Mutating an antibody Fv against a bacterial phage-related protein

The target is a phage-related protein from bacteria: MIYPNNIEYKIKFYKDSQTGKSPVLEYIDNLNRKERAKILKYIEFLREHEGYLDEPYSKHIKGKIRELRVDFSKNRFRIFYFIFIEKTIILLHAFLKKTEKTPIQDIKRAEANYCDVLNNAKLYE

The starting Fv, numbered sequentially along each chain: VH: QVQLVQSGAEVKKPGASVKVSCKAFGYISRGNLFHWVRQAPGQGLEWVGWIHPYNGNTNYAQKFQGRVTMTRDTSISTAYMELSRLRSDDTAVYYCARSRFKLDFFRIWGQGTMVTVSS VL: DIQMTQSPSSVSASVGDRVTIACRASESVLIFLNWYQQRPGKAPQLLIYAAYRLESGVPSRFSGSGSGTDFTLTINSLQPEDFATYYCQQDFSYPLTFGGGTKLEIK

This is the structural model for those sequences.
């Protein structure tokens, strides 16, 4: 088996092209220490598995967008992401899921952020 | 580098089934998918579906739903595609191909397997 | 399903010519458009992915451009080995779909 050790998957946070803010990073930074630690651990698992985790840890949402699922205590954290070229996983949107169905509002936000990434792809290369 | 080696040509009658194999040599990560793409003689390319080699999950083009079954044997690094209730317009070269998950372009192709369906 | 339409269906050209092949999607595929070369009796080979990114080992005379619905493959200074059939393919949504192909022939 040939294993190319010089290329690894990497995690990048979506950065709003107009404001310069990274909403997923800001969301994570505002969590308490234990919540943040678990989310960062699951983001690392996602990276190690090249963007693919089985249910219940990840699932398809729409088009290229998937969700990373992190449950802690009674909180159901969700991070929308997609796998970009050059072995890059881009985290698009994070939220606390309060209902069984993923809110359409969060899907639309993730889609807008996804388009912003594609329109500014050079920043993520 | 990864190579995909497919089983040999098949001749079948209408109504029969065919099972084509695709053996992978080299590294396969959890981020890879194995696809099947067919090409009728003198025609273009048509996607049949994919299988995830580790968990066995599949995604079939609607046209083939109900007639195609994709499986794998992880112990011998082999993916399979079975197409049932064959008809003459299933005559094609069947390729296996590999992609990264959610980046469904194909760097690595098998050599193709000719399946001929004739009475 | 997203239909991919290639034009022209065939083109005759000479070694050294510049050739442009068009691919149109029935709805936006953003940048998720790939190009393949297929020589007779062989499996397709990837040339271009993500609309414009040249696959490793592919000569620089090949280039891709476009986004959304309209895409172009350009071959500058044709070589004898470039006479083949070319396919576009979208990977934006399932089912994955290919263009009908463009056969590039020696004039």
């Amino acid at each position: 088996m040939i294993y190319p050790n010089n290329i690894e998957y990497k995690i990048k946070f979506y950065k709003d092209s107009q404001t310069g803010k990274s909403p997923v990073l800001e969301y994570i930074d505002n969590l308490n220490r234990k919540e943040r630690a678990k989310i960062l651990k699951y983001i690392e698992f996602l990276r190690e598995h090249e963007g693919y985790l089985d249910e219940p840890y990840s699932k398809h949402i729409k088009g290229k967008i998937r969700e990373l699922r992190v449950d802690f205590s009674k909180n159901r954290f969700r991070i929308f992401y997609f796998i970009f070229i050059e072995k890059t996983i881009i985290l698009l949107h994070a939220f606390l899921k309060k209902t069984e169905k993923t809110p359409i509002q969060d899907i639309k936000r993730a889609e807008a952020n996804y388009c912003d990434v594609l329109n500014n792809a050079k920043l993520y290369e | 580098q990864v190579q995909l080696v497919q089983s040999g040509a098949e001749v079948k009658k209408p109504g029969a089934s065919v099972k084509v194999s695709c053996k992978a040599f080299g590294y396969i990560s959890r981020g890879n998918l194995f696809h099947w793409v067919r090409q009728a003689p003198g025609q273009g390319l048509e996607w049949v579906g994919w299988i995830h080699p580790y968990n066995g999950n599949t995604n079939y083009a609607q046209k083939f739903q109900g007639r195609v079954t994709m499986t794998r044997d992880t112990s011998i690094s082999t993916a399979y595609m079975e197409l049932s209730r064959l008809r003459s317009d299933d005559t094609a070269v069947y390729y296996c191909a590999r992609s990264r998950f959610k980046l469904d372009f194909f760097r690595i192709w098998g050599q193709g397997t000719m399946v001929t369906v004739s009475s | 399903d997203i239909q991919m339409t290639q034009s022209p269906s065939s083109v005759s050209a000479s070694v050294g010519d510049r050739v442009t092949i068009a691919c149109r999607a029935s709805e936006s595929v953003l940048i998720f458009l790939n190009w393949y070369q297929q020589r007779p009796g062989k499996a397709p080979q990837l040339l271009i992915y993500a609309a414009y990114r040249l696959e490793s080992g592919v000569p620089s005379r090949f280039s891709g451009s476009g986004s959304g619905t309209d895409f172009t493959l350009t071959i500058n200074s044709l070589q004898p080995e470039d006479f083949a059939t070319y396919y576009c393919q979208q990977d934006f949504s399932y089912p994955l779909t290919f263009g009908g192909g463009t056969k590039l022939e020696i004039k």

All structures and outcomes here are computed predictions, and none has been measured in an experiment.

Q: Following heavy-chain G26Y+N55K, how does binding compare with the starting design?

A: It is predicted to be far worse. In CDR-H2, N55 hydrogen bonds to target Y52 and D54, while G26 in CDR-H1 has no steady contact. Losing those bonds could be costly, but the variant cannot be placed reliably and neither mutation is tested alone. The start remains the working design.

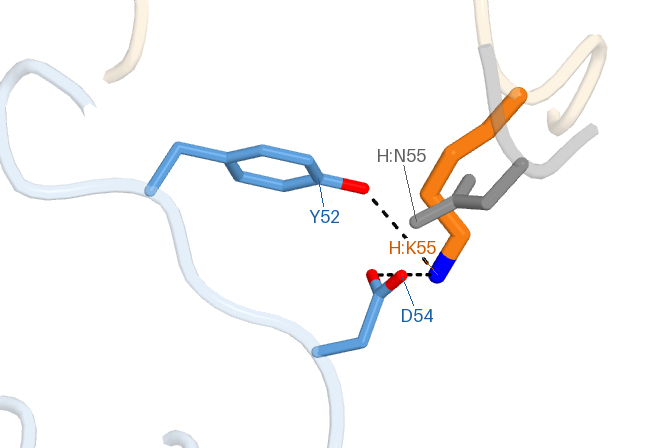
Heavy-chain N55K beside target Y52 and D54, with the old side chain gray, the new one orange and target residues blue. Here and below, any dashes link polar atoms that lie close in one sampled model; the text follows the consensus of the predictions, so the two can differ.

Q: Does heavy-chain R30K+N57S enhance affinity?

A: No, predicted affinity falls, and both are dropped. R30 in CDR-H1 only grazes target H49 and Y52, and N57 in CDR-H2 grazes the same tyrosine. Such faint contacts do not explain the loss, and the variant's pose is uncertain.

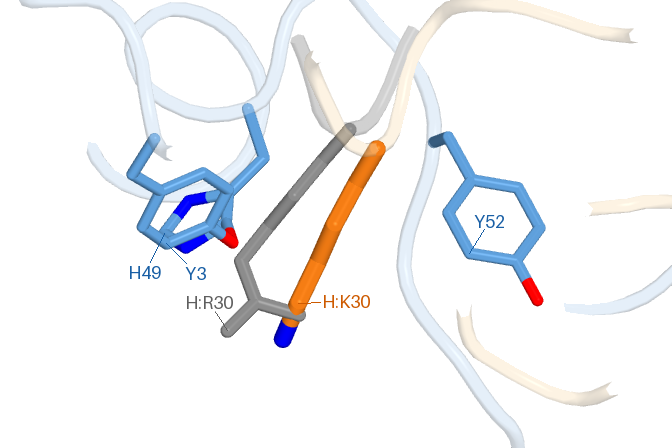
Heavy-chain R30K with target Y3, H49 and Y52.

Q: Is the heavy-chain Y27H variant predicted to bind more strongly?

A: No, it is expected to bind more weakly, so tyrosine stays. This CDR-H1 residue just brushes target I2 and Y3. Without a dependable structure for the histidine variant, the cause is unclear.

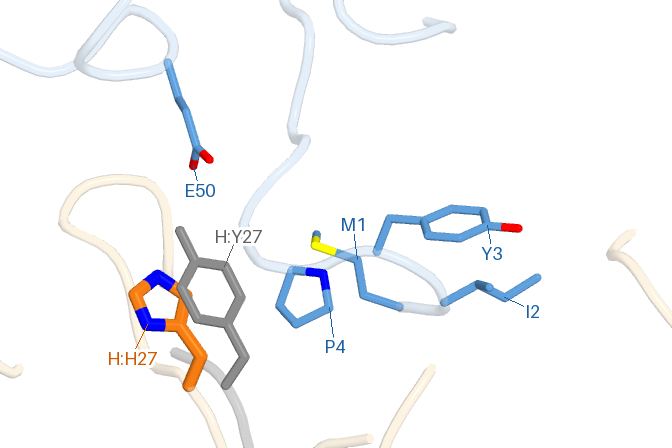
Heavy-chain Y27H near target I2, Y3 and P4.

Q: Does light-chain F32W hurt or help binding?

A: It helps predicted binding greatly and joins the working design. In CDR-L1, phenylalanine rests against target K64, Y114 and L118. Tryptophan keeps the K64 contact, reaches target F84 and hydrogen bonds to Y114. Its larger ring carries an NH donor that phenylalanine lacks, which probably suits this partly aromatic, partly polar patch.

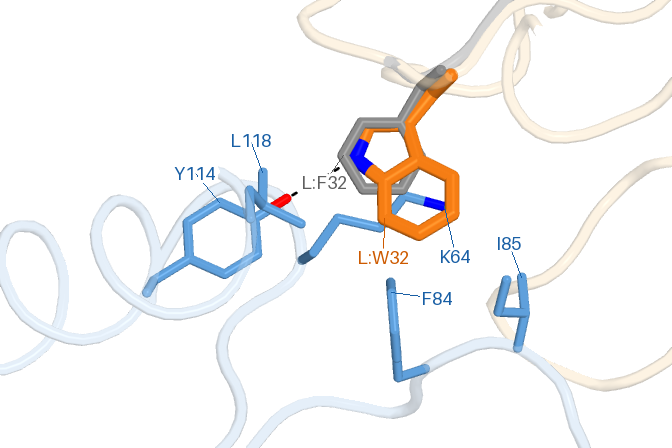
Light-chain F32W among target K64, F84, Y114 and L118.

Q: Gain, loss or no change from heavy-chain R30M+P53I?

A: A large predicted loss, so neither is kept. In the working design, R30 lies against target Y3 and H49, while P53 in CDR-H2 makes no lasting contact. Removing a charge or a loop-stiffening proline might matter, but the variant has no reliable pose to show it.

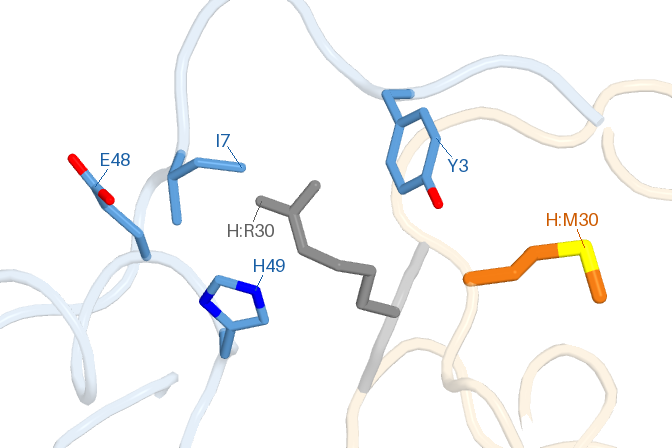
Heavy-chain R30M, laid onto the earlier design's pose, with target Y3, I7, E48 and H49.

Q: Does heavy-chain H52M + light-chain R53K strengthen or weaken the complex?

A: It strengthens the modelled complex, and both mutations carry forward. Methionine in CDR-H2 sits against target Y52, as histidine did. Lysine in CDR-L2 preserves arginine's contact with target I85 and its salt bridges to E86 and E125, and also packs against E125.

Elsewhere, heavy-chain Y54 and light-chain W32 and A50 gain packing, while heavy-chain N55 and N57 lose hydrogen bonds. A closer overall fit may be responsible, though neither mutation can be credited alone.

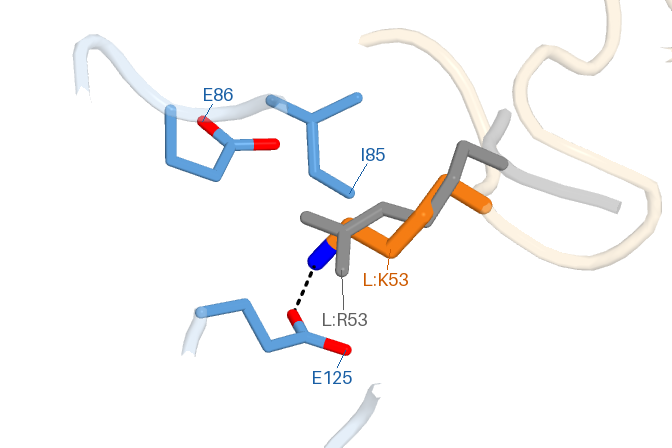
Light-chain R53K with target I85, E86 and E125.

Q: After heavy-chain R30Y + light-chain A50Y, how does the variant compare with the working design?

A: It is predicted to bind worse and is set aside. Heavy-chain Y30 keeps the contact with target H49 and adds Y3. In CDR-L2, where alanine touched target I85, tyrosine covers F84 and I85 and hydrogen bonds to the I85 backbone. However, heavy-chain L103 loses both of those partners, suggesting that the new ring displaces useful packing.

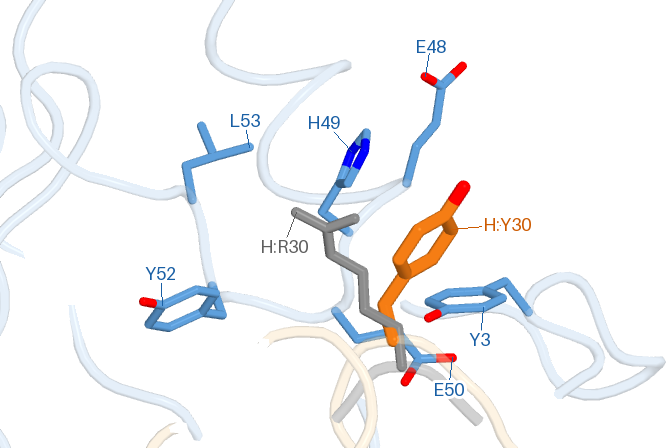
Heavy-chain R30Y with target Y3, H49 and Y52.

Q: Does heavy-chain N57K give enhanced affinity?

A: No, computed affinity is comparable, and asparagine stays. Both side chains only skim target Y52, so the added charge appears to have little to act on.

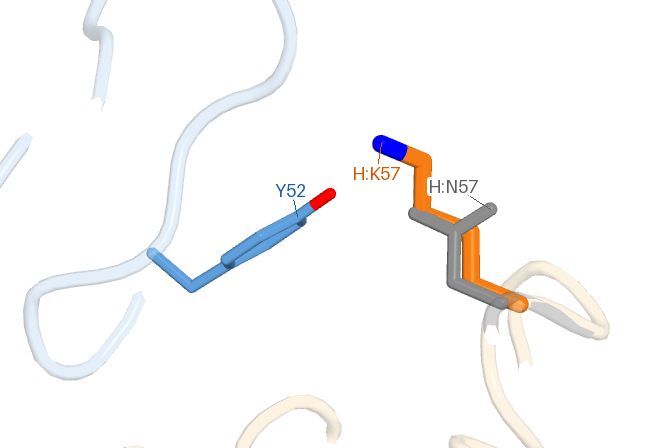
Heavy-chain N57K beside target Y52.

Q: Is heavy-chain Y27W+L103Y expected to tighten binding?

A: No, predicted binding is far weaker, and the pair is discarded. Y27 now rests on target P4, and L103 in CDR-H3 nestles against target I83, F84 and I85. A bulkier, more polar tyrosine may fit that hydrophobic strand poorly, but the variant's placement is uncertain and Y27W could also contribute.

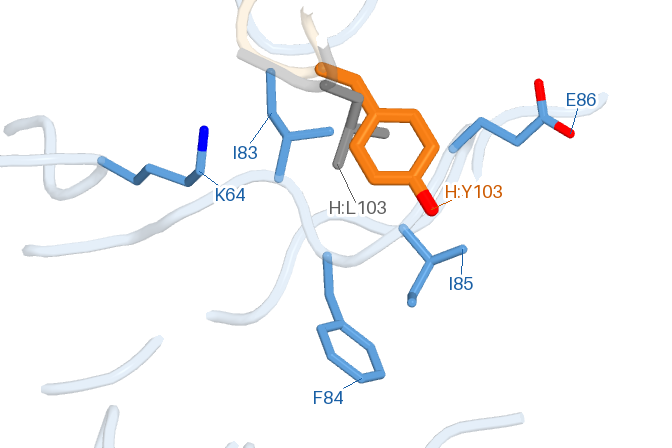
Heavy-chain L103Y with target I83, F84 and I85.

Q: Does heavy-chain G31A + light-chain F92N hurt or help?

A: It helps by a large predicted margin, and both enter the working design. The direct contacts do not explain why. In CDR-H1, glycine's backbone hydrogen bond to target E50 gives way to alanine's faint contact with target E50 and Y52. In CDR-L3, both residues at position 92 hardly reach target K64.

The benefit may be indirect. Heavy-chain R100 in CDR-H3 no longer sits near the like charge of target K87. It now hydrogen bonds to target Y9 and the E50 backbone and leans on I83, which heavy-chain F101 releases.

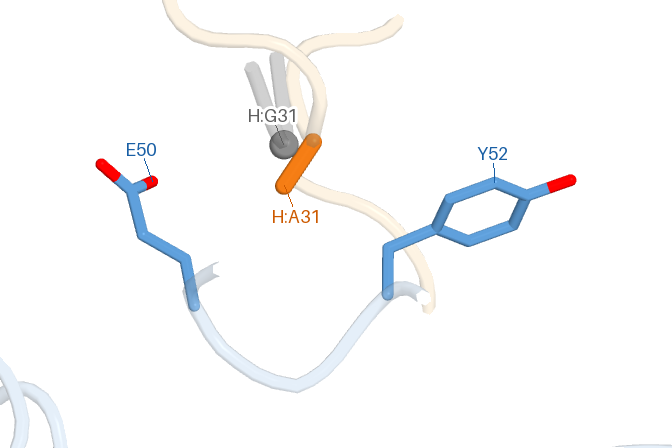
Heavy-chain G31A with target E50 and Y52.

Q: Is heavy-chain K102A a gain, a loss or no change?

A: Essentially no change is predicted, so lysine stays. This CDR-H3 residue hydrogen bonds to target H60 and the G63 backbone and lies along K64, R66 and I83. Alanine retains only the I83 packing and a bond from its own backbone to K64. The lysine's bonds may do little more than repay the cost of pulling a charge out of water.

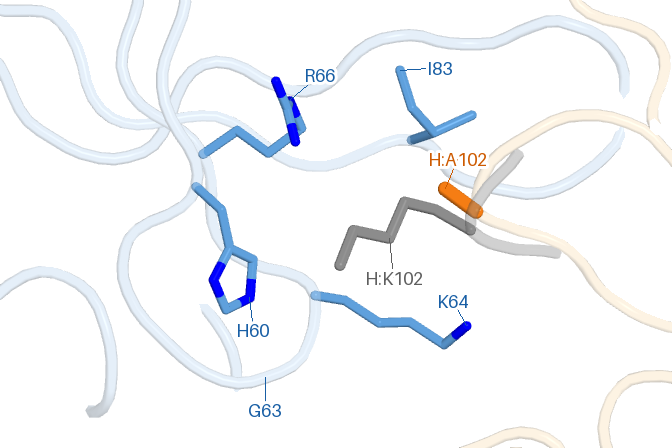
Heavy-chain K102A with target H60, G63, K64, R66 and I83.

Q: Does heavy-chain Y54H+K102Q make the complex stronger or weaker?

A: Neither, by prediction, and the working design stands. Histidine in CDR-H2 keeps tyrosine's contact with target Y52 and adds a hydrogen bond to target D54. Glutamine gives up target H60, G63 and I83 but keeps the backbone bond to K64. The effects could cancel, though the alanine trial already suggests that position 102 is tolerant.

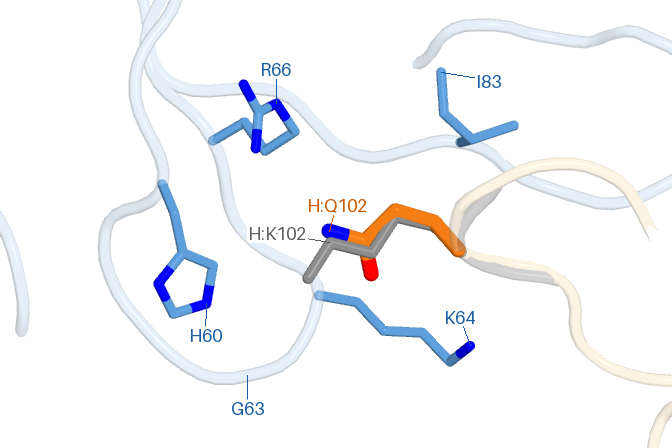
Heavy-chain K102Q with target H60, G63, K64, R66 and I83.

Q: Following light-chain W32F+D91H, how does binding compare?

A: It is predicted to be far worse, so both are rejected. Phenylalanine still meets target K64 and L118 but loses F82, F84 and the hydrogen bond to Y114. In CDR-L3, histidine replaces aspartate's salt bridge to target K64 with a hydrogen bond. Heavy-chain R100 also loses its bonds to target Y9 and E50. The earlier F32W result suggests that removing tryptophan is costly, while the salt bridge's share is unknown.

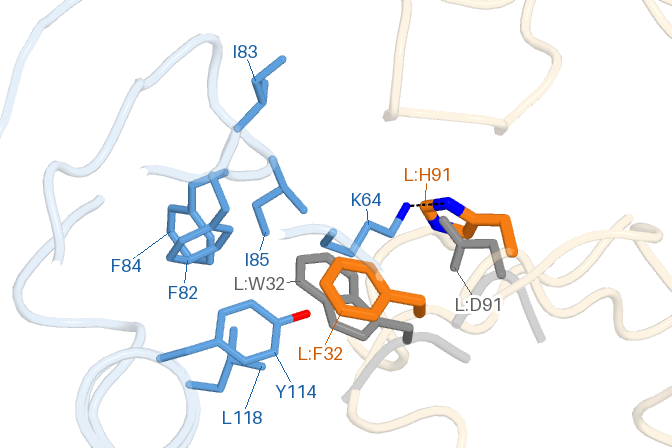
Light-chain W32F+D91H with target K64, F82, F84, Y114 and L118.

Q: Does heavy-chain N57Q + light-chain Y49E raise affinity over the working design?

A: No, predicted affinity is about the same, and neither is adopted. Glutamine, like asparagine, only brushes target Y52. At framework position 49, glutamate still touches target I85, but puts a like charge beside E86, where tyrosine made a hydrogen bond. A new salt bridge from heavy-chain R100 to target E50 may offset that.

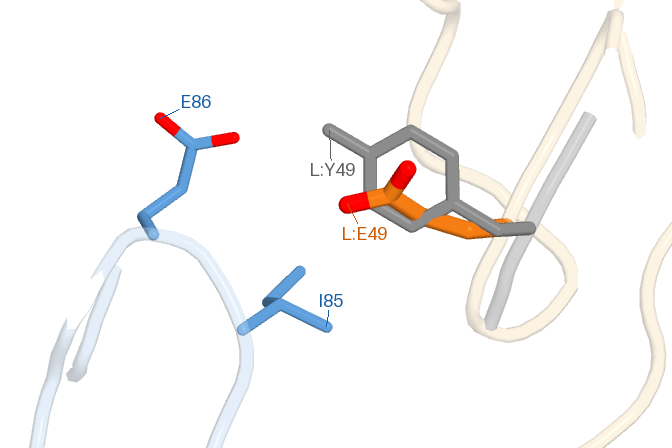
Light-chain Y49E with target I85 and E86.

The best design carries heavy-chain G31A+H52M and light-chain F32W+R53K+F92N. Its interface is modelled with confidence, and it is predicted to bind far better than the start.

Its sequence: VH: QVQLVQSGAEVKKPGASVKVSCKAFGYISRANLFHWVRQAPGQGLEWVGWIMPYNGNTNYAQKFQGRVTMTRDTSISTAYMELSRLRSDDTAVYYCARSRFKLDFFRIWGQGTMVTVSS VL: DIQMTQSPSSVSASVGDRVTIACRASESVLIWLNWYQQRPGKAPQLLIYAAYKLESGVPSRFSGSGSGTDFTLTINSLQPEDFATYYCQQDNSYPLTFGGGTKLEIK

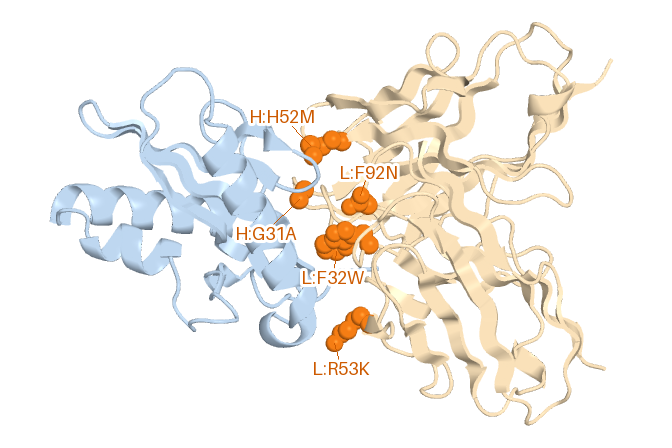
The final complex, with the target pale blue, the binder pale orange and side chains that differ from the start as orange spheres.

The predictions most clearly favor tryptophan at light-chain 32, where it spans target K64, F82, F84 and L118 and hydrogen bonds to Y114. The favored light chain also offers acidic D91 to target K64 and basic K53 to target E125. Heavy-chain L103 and the small light-chain A50 share the hydrophobic strand around target I85. Heavy-chain M52, Y54 and F101 pack around target Y52 while N55 hydrogen bonds to it, and heavy-chain R100 supplies donors to target Y9 and E50. These other preferences rest on contacts or paired mutations, so they are less certain.

Heavy-chain 57 and 102 appear tolerant, however well connected K102 looks. The predictions disfavor histidine at heavy-chain 27. On paired evidence alone, they also caution against replacing heavy-chain R30, P53 or N55 or light-chain D91, and against the bulk of tyrosine at heavy-chain 103 or light-chain 50.